# Tuning an antibody Fv against thiamine-phosphate synthase

The starting design is an antibody Fv, a paired VH and VL, set against thiamine-phosphate synthase, an enzyme of vitamin B1 biosynthesis. Every structure and every verdict on binding here is a computer prediction, with no measurement behind it.

Target: MRDFRLYAITGEEFHPDRSLQAVMEEAILGGVDIIQLRDKKSHKREVLEKARVLQALAKKYDIPLIINDHIDVALAVDADGIHLGQDDLPLSEARKIMGRDKIIGISTHKIEEAREAEKGGADYIGVGPIFETKSKEDVVDPVTTAYIQQVAHEISIPFVAIGGIKLHNVEQVLDAGATRICMISEIVGAEDVKGTCEVFSTILEQRGIGS

Starting design: VH: EVQLQQSGPELVQPGASVKISCKTSGYDDSNDDQHWVKQSHGKSLEWIGGIDPGQGEISYKQSFKDKATLTVDKSSSTAYMELNSLTSEDSAVYYCATPDNKYWGQGTLVTVSA VL: DILLTQSPAILSVSPGERVSFSCRASQSVTIKLHWFQQRINGSPRLLIEYYMLTASGIPSRFSGSGSGTDFTLTINSVESEDIADYYCQQGRSDIYTFGSGTKLEIK

Modelled complex:
Amino acid sequence: MRDFRLYAITGEEFHPDRSLQAVMEEAILGGVDIIQLRDKKSHKREVLEKARVLQALAKKYDIPLIINDHIDVALAVDADGIHLGQDDLPLSEARKIMGRDKIIGISTHKIEEAREAEKGGADYIGVGPIFETKSKEDVVDPVTTAYIQQVAHEISIPFVAIGGIKLHNVEQVLDAGATRICMISEIVGAEDVKGTCEVFSTILEQRGIGS
Amino acid sequence: EVQLQQSGPELVQPGASVKISCKTSGYDDSNDDQHWVKQSHGKSLEWIGGIDPGQGEISYKQSFKDKATLTVDKSSSTAYMELNSLTSEDSAVYYCATPDNKYWGQGTLVTVSA
Amino acid sequence: DILLTQSPAILSVSPGERVSFSCRASQSVTIKLHWFQQRINGSPRLLIEYYMLTASGIPSRFSGSGSGTDFTLTINSVESEDIADYYCQQGRSDIYTFGSGTKLEIK
Repeated sequence: MRDFRLYAITGEEFHPDRSLQAVMEEAILGGVDIIQLRDKKSHKREVLEKARVLQALAKKYDIPLIINDHIDVALAVDADGIHLGQDDLPLSEARKIMGRDKIIGISTHKIEEAREAEKGGADYIGVGPIFETKSKEDVVDPVTTAYIQQVAHEISIPFVAIGGIKLHNVEQVLDAGATRICMISEIVGAEDVKGTCEVFSTILEQRGIGS
Repeated sequence: EVQLQQSGPELVQPGASVKISCKTSGYDDSNDDQHWVKQSHGKSLEWIGGIDPGQGEISYKQSFKDKATLTVDKSSSTAYMELNSLTSEDSAVYYCATPDNKYWGQGTLVTVSA
Repeated sequence: DILLTQSPAILSVSPGERVSFSCRASQSVTIKLHWFQQRINGSPRLLIEYYMLTASGIPSRFSGSGSGTDFTLTINSVESEDIADYYCQQGRSDIYTFGSGTKLEIK
């Protein structure tokens, strides 16, 4: 998969007065280089409509679009890949459906899960939640930056840190060995989405983490 | 709306101690911990110290390490700063603020009578 | 400690003028430079965070720029309500510092 450093996940509840397209475009213009559609509440037809909007946007800026959970939607819009949690369809079954050329990301919360995902052929893993967060309904207890250190030490596939990452704590995440960060509300709920992403991008660049 | 309400003005004698409270209302859990700022009359703002959000670590400016003690009562959403061994140089307005600096208390005037 | 030097100490301008406030750090604060307004008898009010992000509820006439050691707060068209002291603050280290302040006056 193409390398990435700043990963934004949708969360329309964090911007009720603004369109999904406008918010995600501002994020991309600020330096986001991979996006995920995450919608656990809408009916399938609505999820598909949102996926089409985001796919057009992702194509316009030449960045990957990842669909959370909905393999059928990902195939229907020809998204770049999917993201699955530990209670979702197993990686091996998802790979049969998606094929060899599509991205499959796997959420992990401990090193055993990271090892299984790597062995199973995941294209990337999520590492988190690092800090306490309310952005996702099904969040487990924080795994802290210690888990980042473990993954950086022994996992060879790309990983992205997620969970409660904010401007004030992101440097702890980078110090622990992460070079890829992912946020929901800190990006899409920001009053200045583009500016917030520009500040994150500047922090990454100052650490030698390029786009 | 988040609001920080500080305890009222203090008039104290040299050598005494004072404890200032800062009650937070309308917050989510990340706004319980505060940092504190001193402003002497006609002078700039001076950071005293703060409790790191979510981590519980306390940091102090070196000049305040033996002067100030910061605590939090999470059950009442109230942060406290105790100033000891007061001198006239401690006469100032003291502010509490959320770690992100978005919300500030109204200030507490401490006057140490010479 | 990182020393923040603000200049000038006083800015005196007419309504509608563009003004700029300077803050220089003795060593790099990267992007961790914040700007505050304090009106007479008021508490500090966050204007700009992380050198460039306008805080919630702050008029669009306020903007911030710079990086590293040299930072600027700008008011594009000064209004009478902008009469205040303005402070920069660095947050790069566990020990935060404020600048000495710049007083804005209206002629």

Residues are numbered sequentially along each chain, without an antibody numbering scheme.

The Fv sits on the target through VL, mostly against a helical stretch around target Val199. From CDR-L1, VL Ile31 lies against target Val199, Thr202 and Ile203, while VL Lys32 forms a salt bridge with target Glu171. From CDR-L2, VL Tyr50, Met52 and Leu53 gather around target Val199, and VL Ser56 hydrogen-bonds to target Glu191 in a loop.

Each step changes the current lead, initially this design, and is compared with it.

## 1. VH G56D + VH I58T + VL T30G + VL I31V

VH Gly56 and Ile58, in CDR-H2, have no lasting contact with the target. VL Thr30 grazes target Gln206, and VL Ile31 rests on target Val199, Thr202 and Ile203.

The modelled interaction gets weaker, and the changes are dropped. The variant cannot be placed reliably, so its contacts are unknown. Adding or removing a glycine can alter a loop's shape, but no single change can be blamed here.

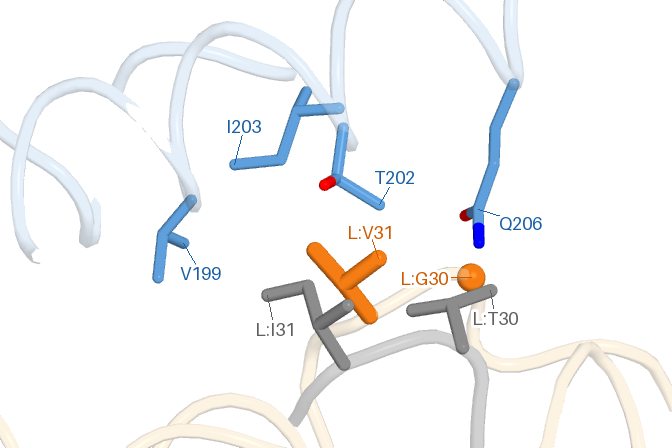
VL I31V and T30G near target Val199, Thr202, Ile203 and Gln206, with old side chains in gray, new ones in orange and target residues in blue. Here and below, any dashes link polar atoms that lie close in one sampled model; the text goes by what most predictions agree on, which may be fewer bonds.

## 2. VL T30G + VL M52L

This pair removes the VL Thr30 side chain that brushes target Gln206 and replaces VL Met52, which leans on target Val199.

The modelled interaction holds about level, so the current lead stays. VL Gly30 makes no regular contact, and VL Leu52 still meets target Val199. One nonpolar side chain appears to stand in for another.

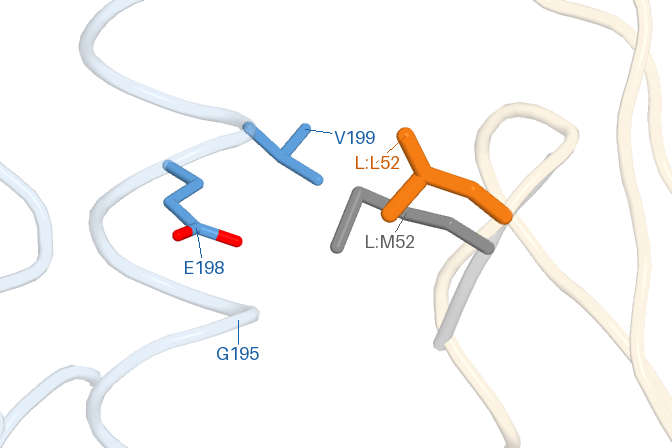
VL M52L beside target Gly195, Glu198 and Val199.

## 3. VL Y50S

VL Tyr50 lies against target Leu167 and Val199 and hydrogen-bonds to the backbone of target His168.

With serine there, the modelled interaction weakens and no trustworthy pose emerges. The change is discarded. Serine keeps a hydroxyl, but probably lacks the reach and the nonpolar surface that let tyrosine span target loop and helix.

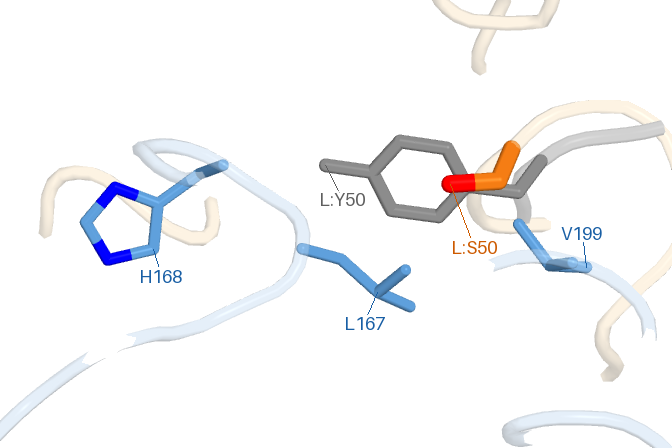
VL Y50S among target Leu167, His168 and Val199.

## 4. VL Y50Q

Glutamine, longer than serine and also able to hydrogen-bond, takes the place of VL Tyr50 beside target Leu167, His168 and Val199.

The result is a weaker modelled interaction with an uncertain pose, so tyrosine stays. Both substitutions suggest that a polar group is not enough, and that the rigid ring matters for covering the target's hydrophobic side chains.

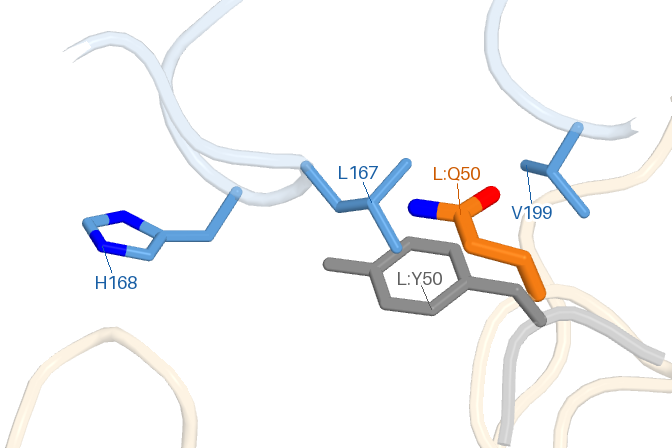
VL Y50Q with target Leu167, His168 and Val199.

## 5. VH D29Q + VL T30A + VL Y51V + VL L53F

VH Asp29, in CDR-H1, only skims target Glu132 and Lys134. VL Thr30 and Tyr51 lightly touch target Gln206 and Thr202, respectively. VL Leu53 is firmly seated on target Gly195, Thr196 and Val199.

Together the changes weaken the modelled interaction, and none is kept. There is no dependable pose to inspect. L53F is a natural suspect because it alters the best-seated residue, but this step does not isolate it.

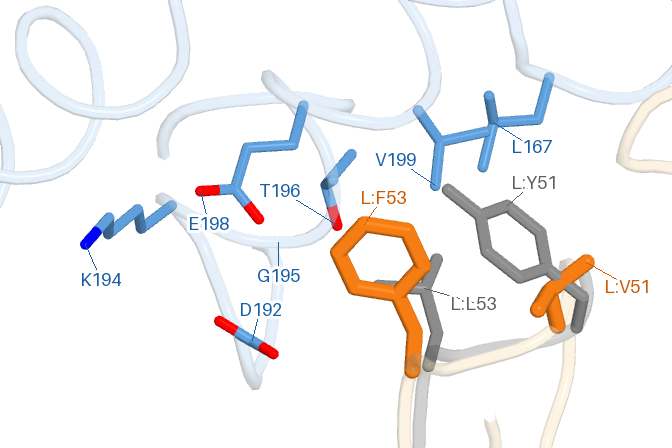
VL L53F and Y51V, laid onto the earlier design's pose, near target Leu167, Gly195, Thr196, Glu198 and Val199.

## 6. VH Q55N

This change shortens VH Gln55, a CDR-H2 residue with no persistent target contact, by one methylene.

The modelled interaction comes out weaker, the placement becomes unreliable, and the change is set aside. The contacts do not explain this loss.

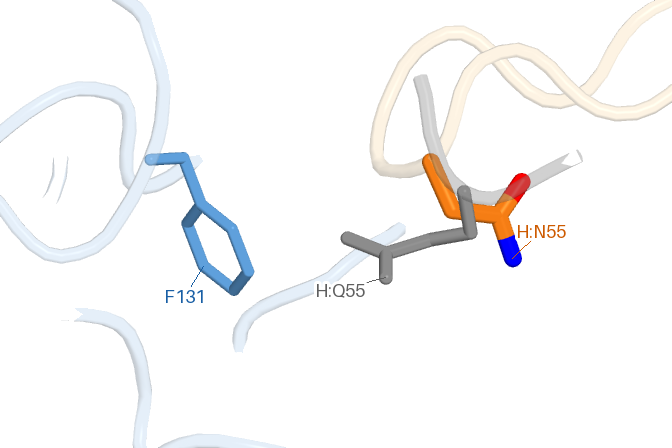
VH Q55N near target Phe131.

## 7. VL L53I

VL Leu53, which covers target Gly195, Thr196 and Val199, becomes its isomer isoleucine.

The swap gives a weaker modelled interaction and no settled pose, so leucine remains. Size and hydrophobicity are essentially unchanged, which points to shape. Isoleucine branches closer to the backbone and may fit less well over the flat patch that target Gly195 leaves on the helix.

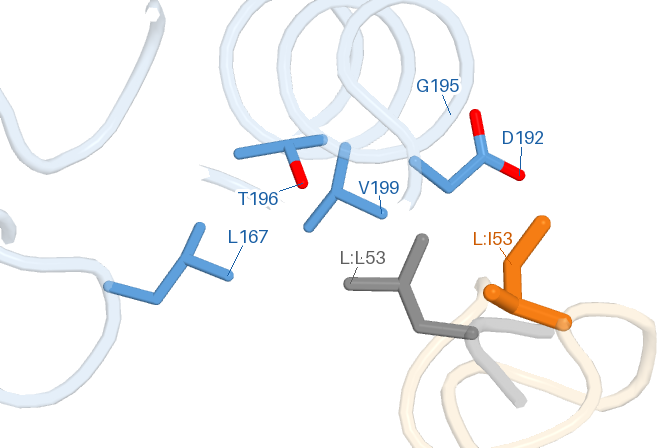
VL L53I beside target Leu167, Asp192, Gly195, Thr196 and Val199.

## 8. VL L53Y

Next, tyrosine replaces VL Leu53 over target Gly195, Thr196 and Val199.

Again the modelled interaction weakens, without a credible pose, and the current lead is unchanged. A long, rigid ring may be hard to accommodate where leucine lies close to the helix.

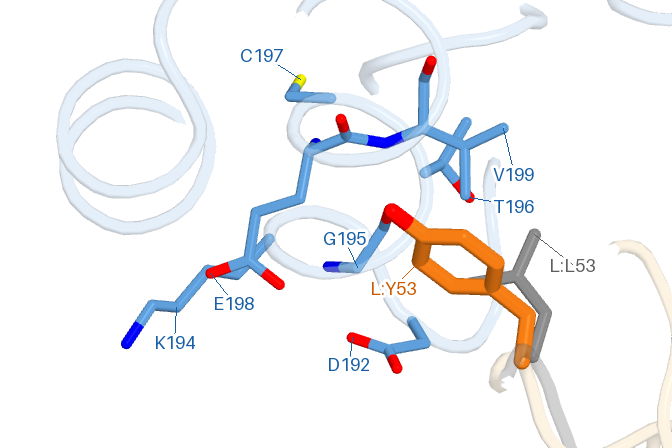
VL L53Y, laid onto the earlier design's pose, with the target's Asp192 and Lys194 through Val199.

## 9. VL T30A + VL L53F

Two changes from step 5 return on their own. They affect the glancing contact of VL Thr30 with target Gln206 and the seat of VL Leu53 on target Gly195, Thr196 and Val199.

The modelled interaction gets much weaker, the pose is unresolved, and both are dropped. Phenylalanine is the likelier cause, since the other Leu53 replacements also lose ground and removing the Thr30 side chain is tolerated in step 2. A contribution from alanine cannot be excluded.

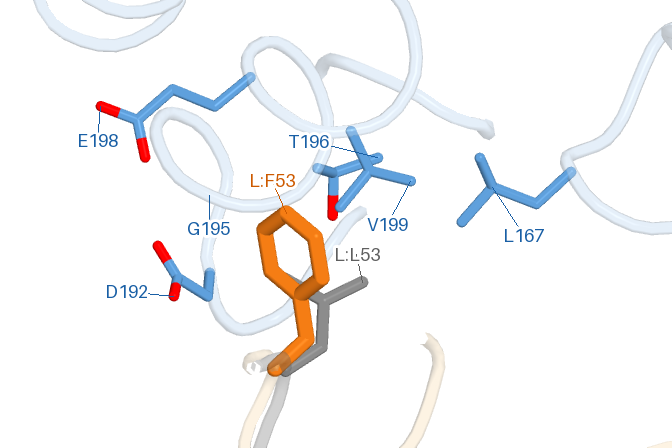
VL L53F, laid onto the earlier design's pose, near target Leu167, Asp192, Gly195, Thr196, Glu198 and Val199.

## 10. VL I31V

This change trims one carbon from VL Ile31, which sits against target Val199, Thr202 and Ile203.

The modelled interaction gets much stronger, and the variant becomes the current lead. VL Val31 touches the same residues, so new partners do not explain the gain. The smaller side chain may simply nestle against the helix more comfortably. This change was also part of step 1, which shows how a group can conceal a useful member.

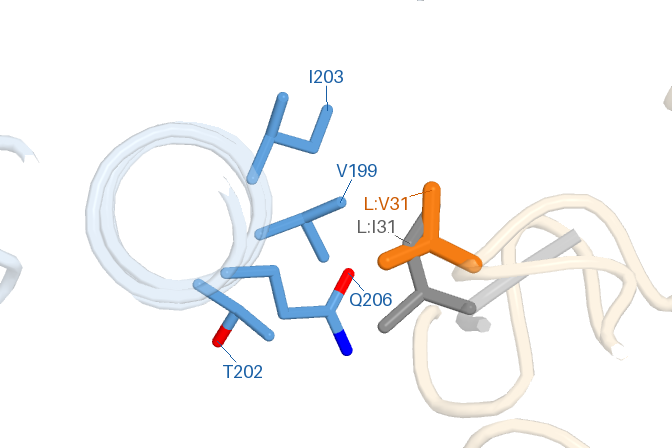
VL I31V facing target Val199, Thr202, Ile203 and Gln206.

## 11. VL T54R

VL Thr54 follows Leu53 in CDR-L2 but does not engage the target. Arginine adds length and positive charge.

A stronger modelled interaction results, and T54R joins I31V in the current lead. VL Arg54 makes no stable target contact either, so the cause is unclear. Long-range attraction to acidic target residues is one possibility.

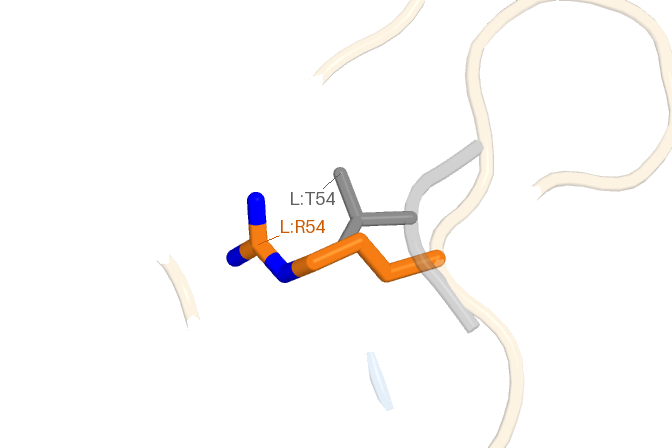
VL T54R, with no target residue close enough to draw.

## 12. VL M52K

In the current lead, VL Met52 rests against target Gly195 and Val199.

Lysine leaves the modelled interaction about the same and is not carried forward. VL Lys52 forms a salt bridge with target Glu198, and the pose shifts. VH Asp29 now pairs with target Lys166, VH Asp100 meets target His168, and VL Thr30 settles against target Gln206. These gains may be offset by the loss of methionine's nonpolar contact.

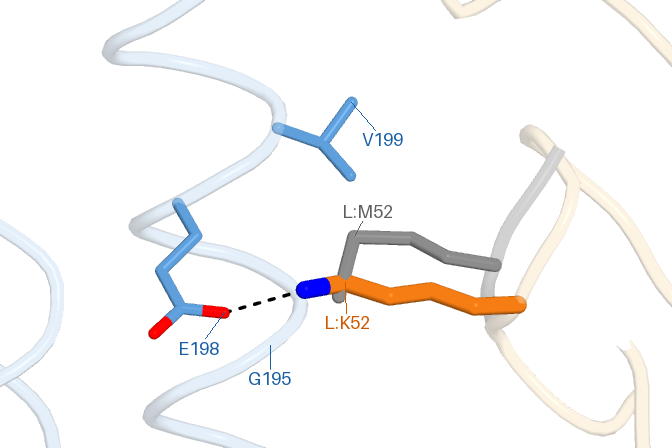
VL M52K beside target Gly195, Glu198 and Val199.

## 13. VH D100F + VL Y96I

Neither VH Asp100, in CDR-H3, nor VL Tyr96, in CDR-L3, makes regular contact with the target in the current lead.

Little happens to the modelled interaction, and the pair is not adopted. VH Phe100 reaches target His168, a reasonable partner for an aromatic ring, while VL Ile96 stays clear of the target. Either the new contact is worth little here, or the other change cancels it.

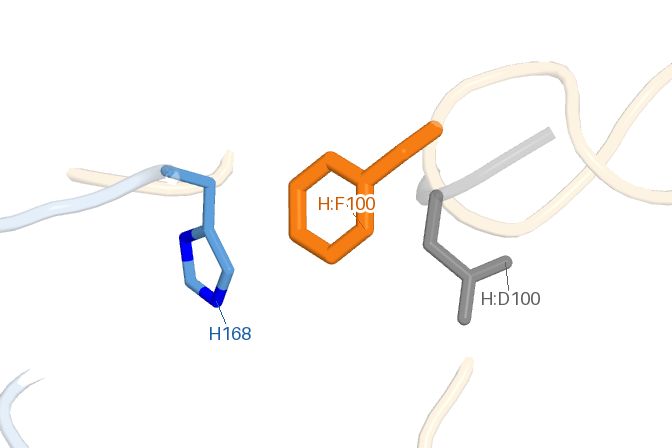
VH D100F next to target His168.

## 14. VH D28R

This change reverses the charge of VH Asp28, a CDR-H1 residue without a consistent target partner.

The modelled interaction is essentially unchanged, and aspartate stays. VH Arg28 finds no partner either, which probably explains why the charge matters so little in this design.

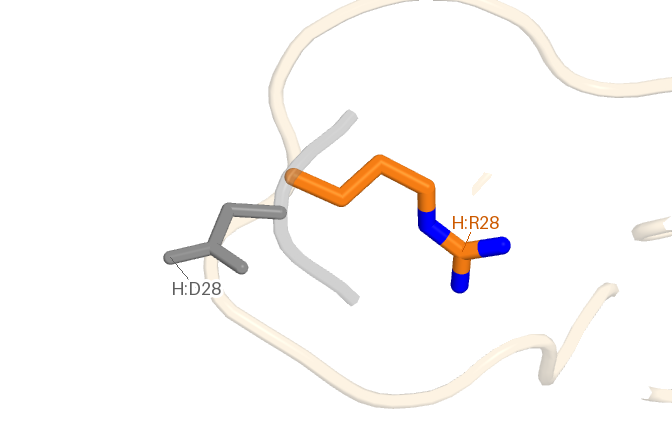
VH D28R, with the old binder laid onto the new pose and no target residue near enough to draw.

## 15. VL L53R

Arginine replaces VL Leu53, which still covers target Gly195, Thr196 and Val199.

This makes the modelled interaction much weaker and leaves no reliable pose, so the change is discarded. A long, charged side chain probably suits this patch poorly, even with acidic target residues nearby. Every replacement tried points to a site that selects for leucine's particular shape.

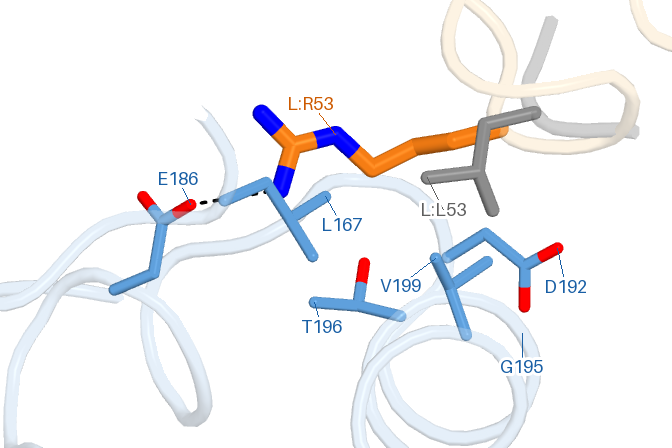
VL L53R among target Leu167, Glu186, Asp192, Gly195, Thr196 and Val199.

## 16. VH N31D + VH D32E + VH D100F + VL M52K

VH Asn31 and Asp32, in CDR-H1, have no lasting target contact, and neither does VH Asp100. VL Met52 lies on target Gly195 and Val199.

In this combination the modelled interaction strengthens, and all four changes enter the current lead. VL Lys52 bridges to target Glu198 while keeping contact with Gly195 and Val199, so its carbon chain appears to do methionine's job as well. VH Phe100 lies against target His168, and VH Glu32 stays unengaged.

There are possible costs: VH Asp31 sits near the like-charged target Glu132, and VL Tyr50 loses contact with target Val199. Since M52K and D100F gave no gain in earlier steps, the credit belongs to the set.

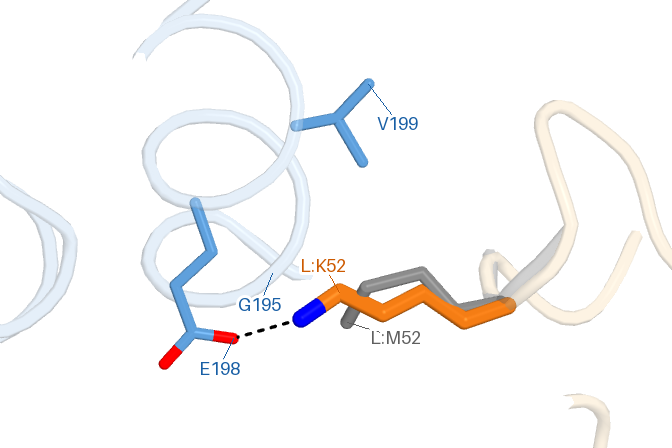
VL M52K with target Gly195, Glu198 and Val199.

## 17. VL T30G + VL G91T

VL Thr30 now brushes target Glu171 and Gln206. VL Gly91, in CDR-L3, does not engage the target.

The modelled interaction grows stronger, and both changes pass into the current lead. VL Gly30 only grazes target Gln206, and VL Thr91 makes no regular contact, but salt bridges appear elsewhere. VL Arg92 pairs with target Glu171 and VH Asp28 with target Lys134, while VL Lys52 loses touch with target Gly195.

Removing the Thr30 side chain may open access to target Glu171, and Thr91 may steady the loop carrying Arg92. This step cannot separate those effects.

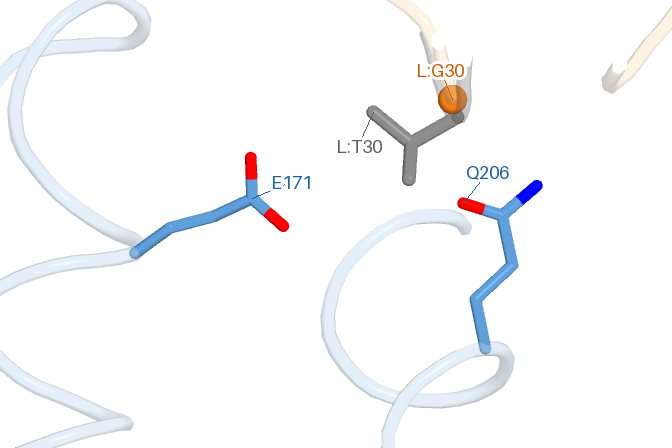
VL T30G near target Glu171 and Gln206.

## What this target wants from a binder

The design from step 17 is the best overall. It carries VH N31D + D32E + D100F and VL T30G + I31V + M52K + T54R + G91T. Its modelled interaction is much stronger than the starting design's, and its interface is predicted with confidence.

Final design: VH: EVQLQQSGPELVQPGASVKISCKTSGYDDSDEDQHWVKQSHGKSLEWIGGIDPGQGEISYKQSFKDKATLTVDKSSSTAYMELNSLTSEDSAVYYCATPFNKYWGQGTLVTVSA VL: DILLTQSPAILSVSPGERVSFSCRASQSVGVKLHWFQQRINGSPRLLIEYYKLRASGIPSRFSGSGSGTDFTLTINSVESEDIADYYCQQTRSDIYTFGSGTKLEIK

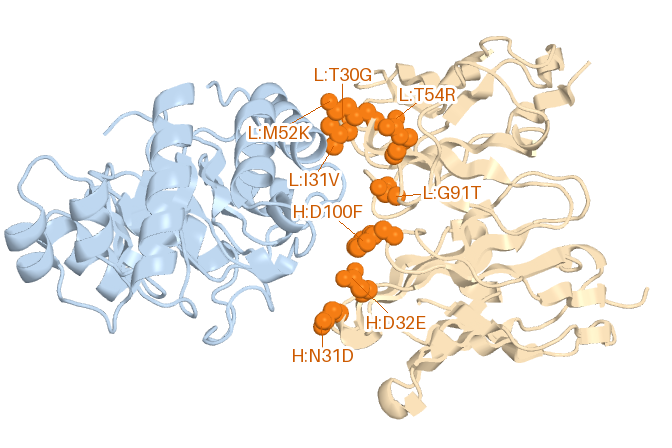
The whole final complex, with the target in pale blue, the binder in pale orange and the side chains that differ from the start as orange spheres.

The predictions favor a closely fitted nonpolar core around target Val199. At VL 31 they prefer valine to the larger isoleucine against target Val199, Thr202 and Ile203. At VL 53 they favor leucine over target Gly195, Thr196 and Val199. At VL 50 they favor tyrosine, which in the final model again touches target Val199, as well as Leu167 and the His168 backbone.

The rim is more forgiving. VL 52 accepts methionine, leucine or lysine, with lysine able both to touch target Val199 and to pair with Glu198. The final model also matches VL Arg92 with target Glu171, VH Asp28 with target Lys134, VL Ser56 with target Glu191 and VH Phe100 with target His168, though none of these contacts is shown to give a gain by itself. Arginine at VL 54 is favored without any direct contact.

The predictions argue against replacing VL Tyr50 with a smaller polar residue, putting an aromatic, charged or beta-branched side chain at VL 53, or shortening VH Gln55 to asparagine. They favor getting the shape of the core right, then judging charged and aromatic additions at the rim in combination.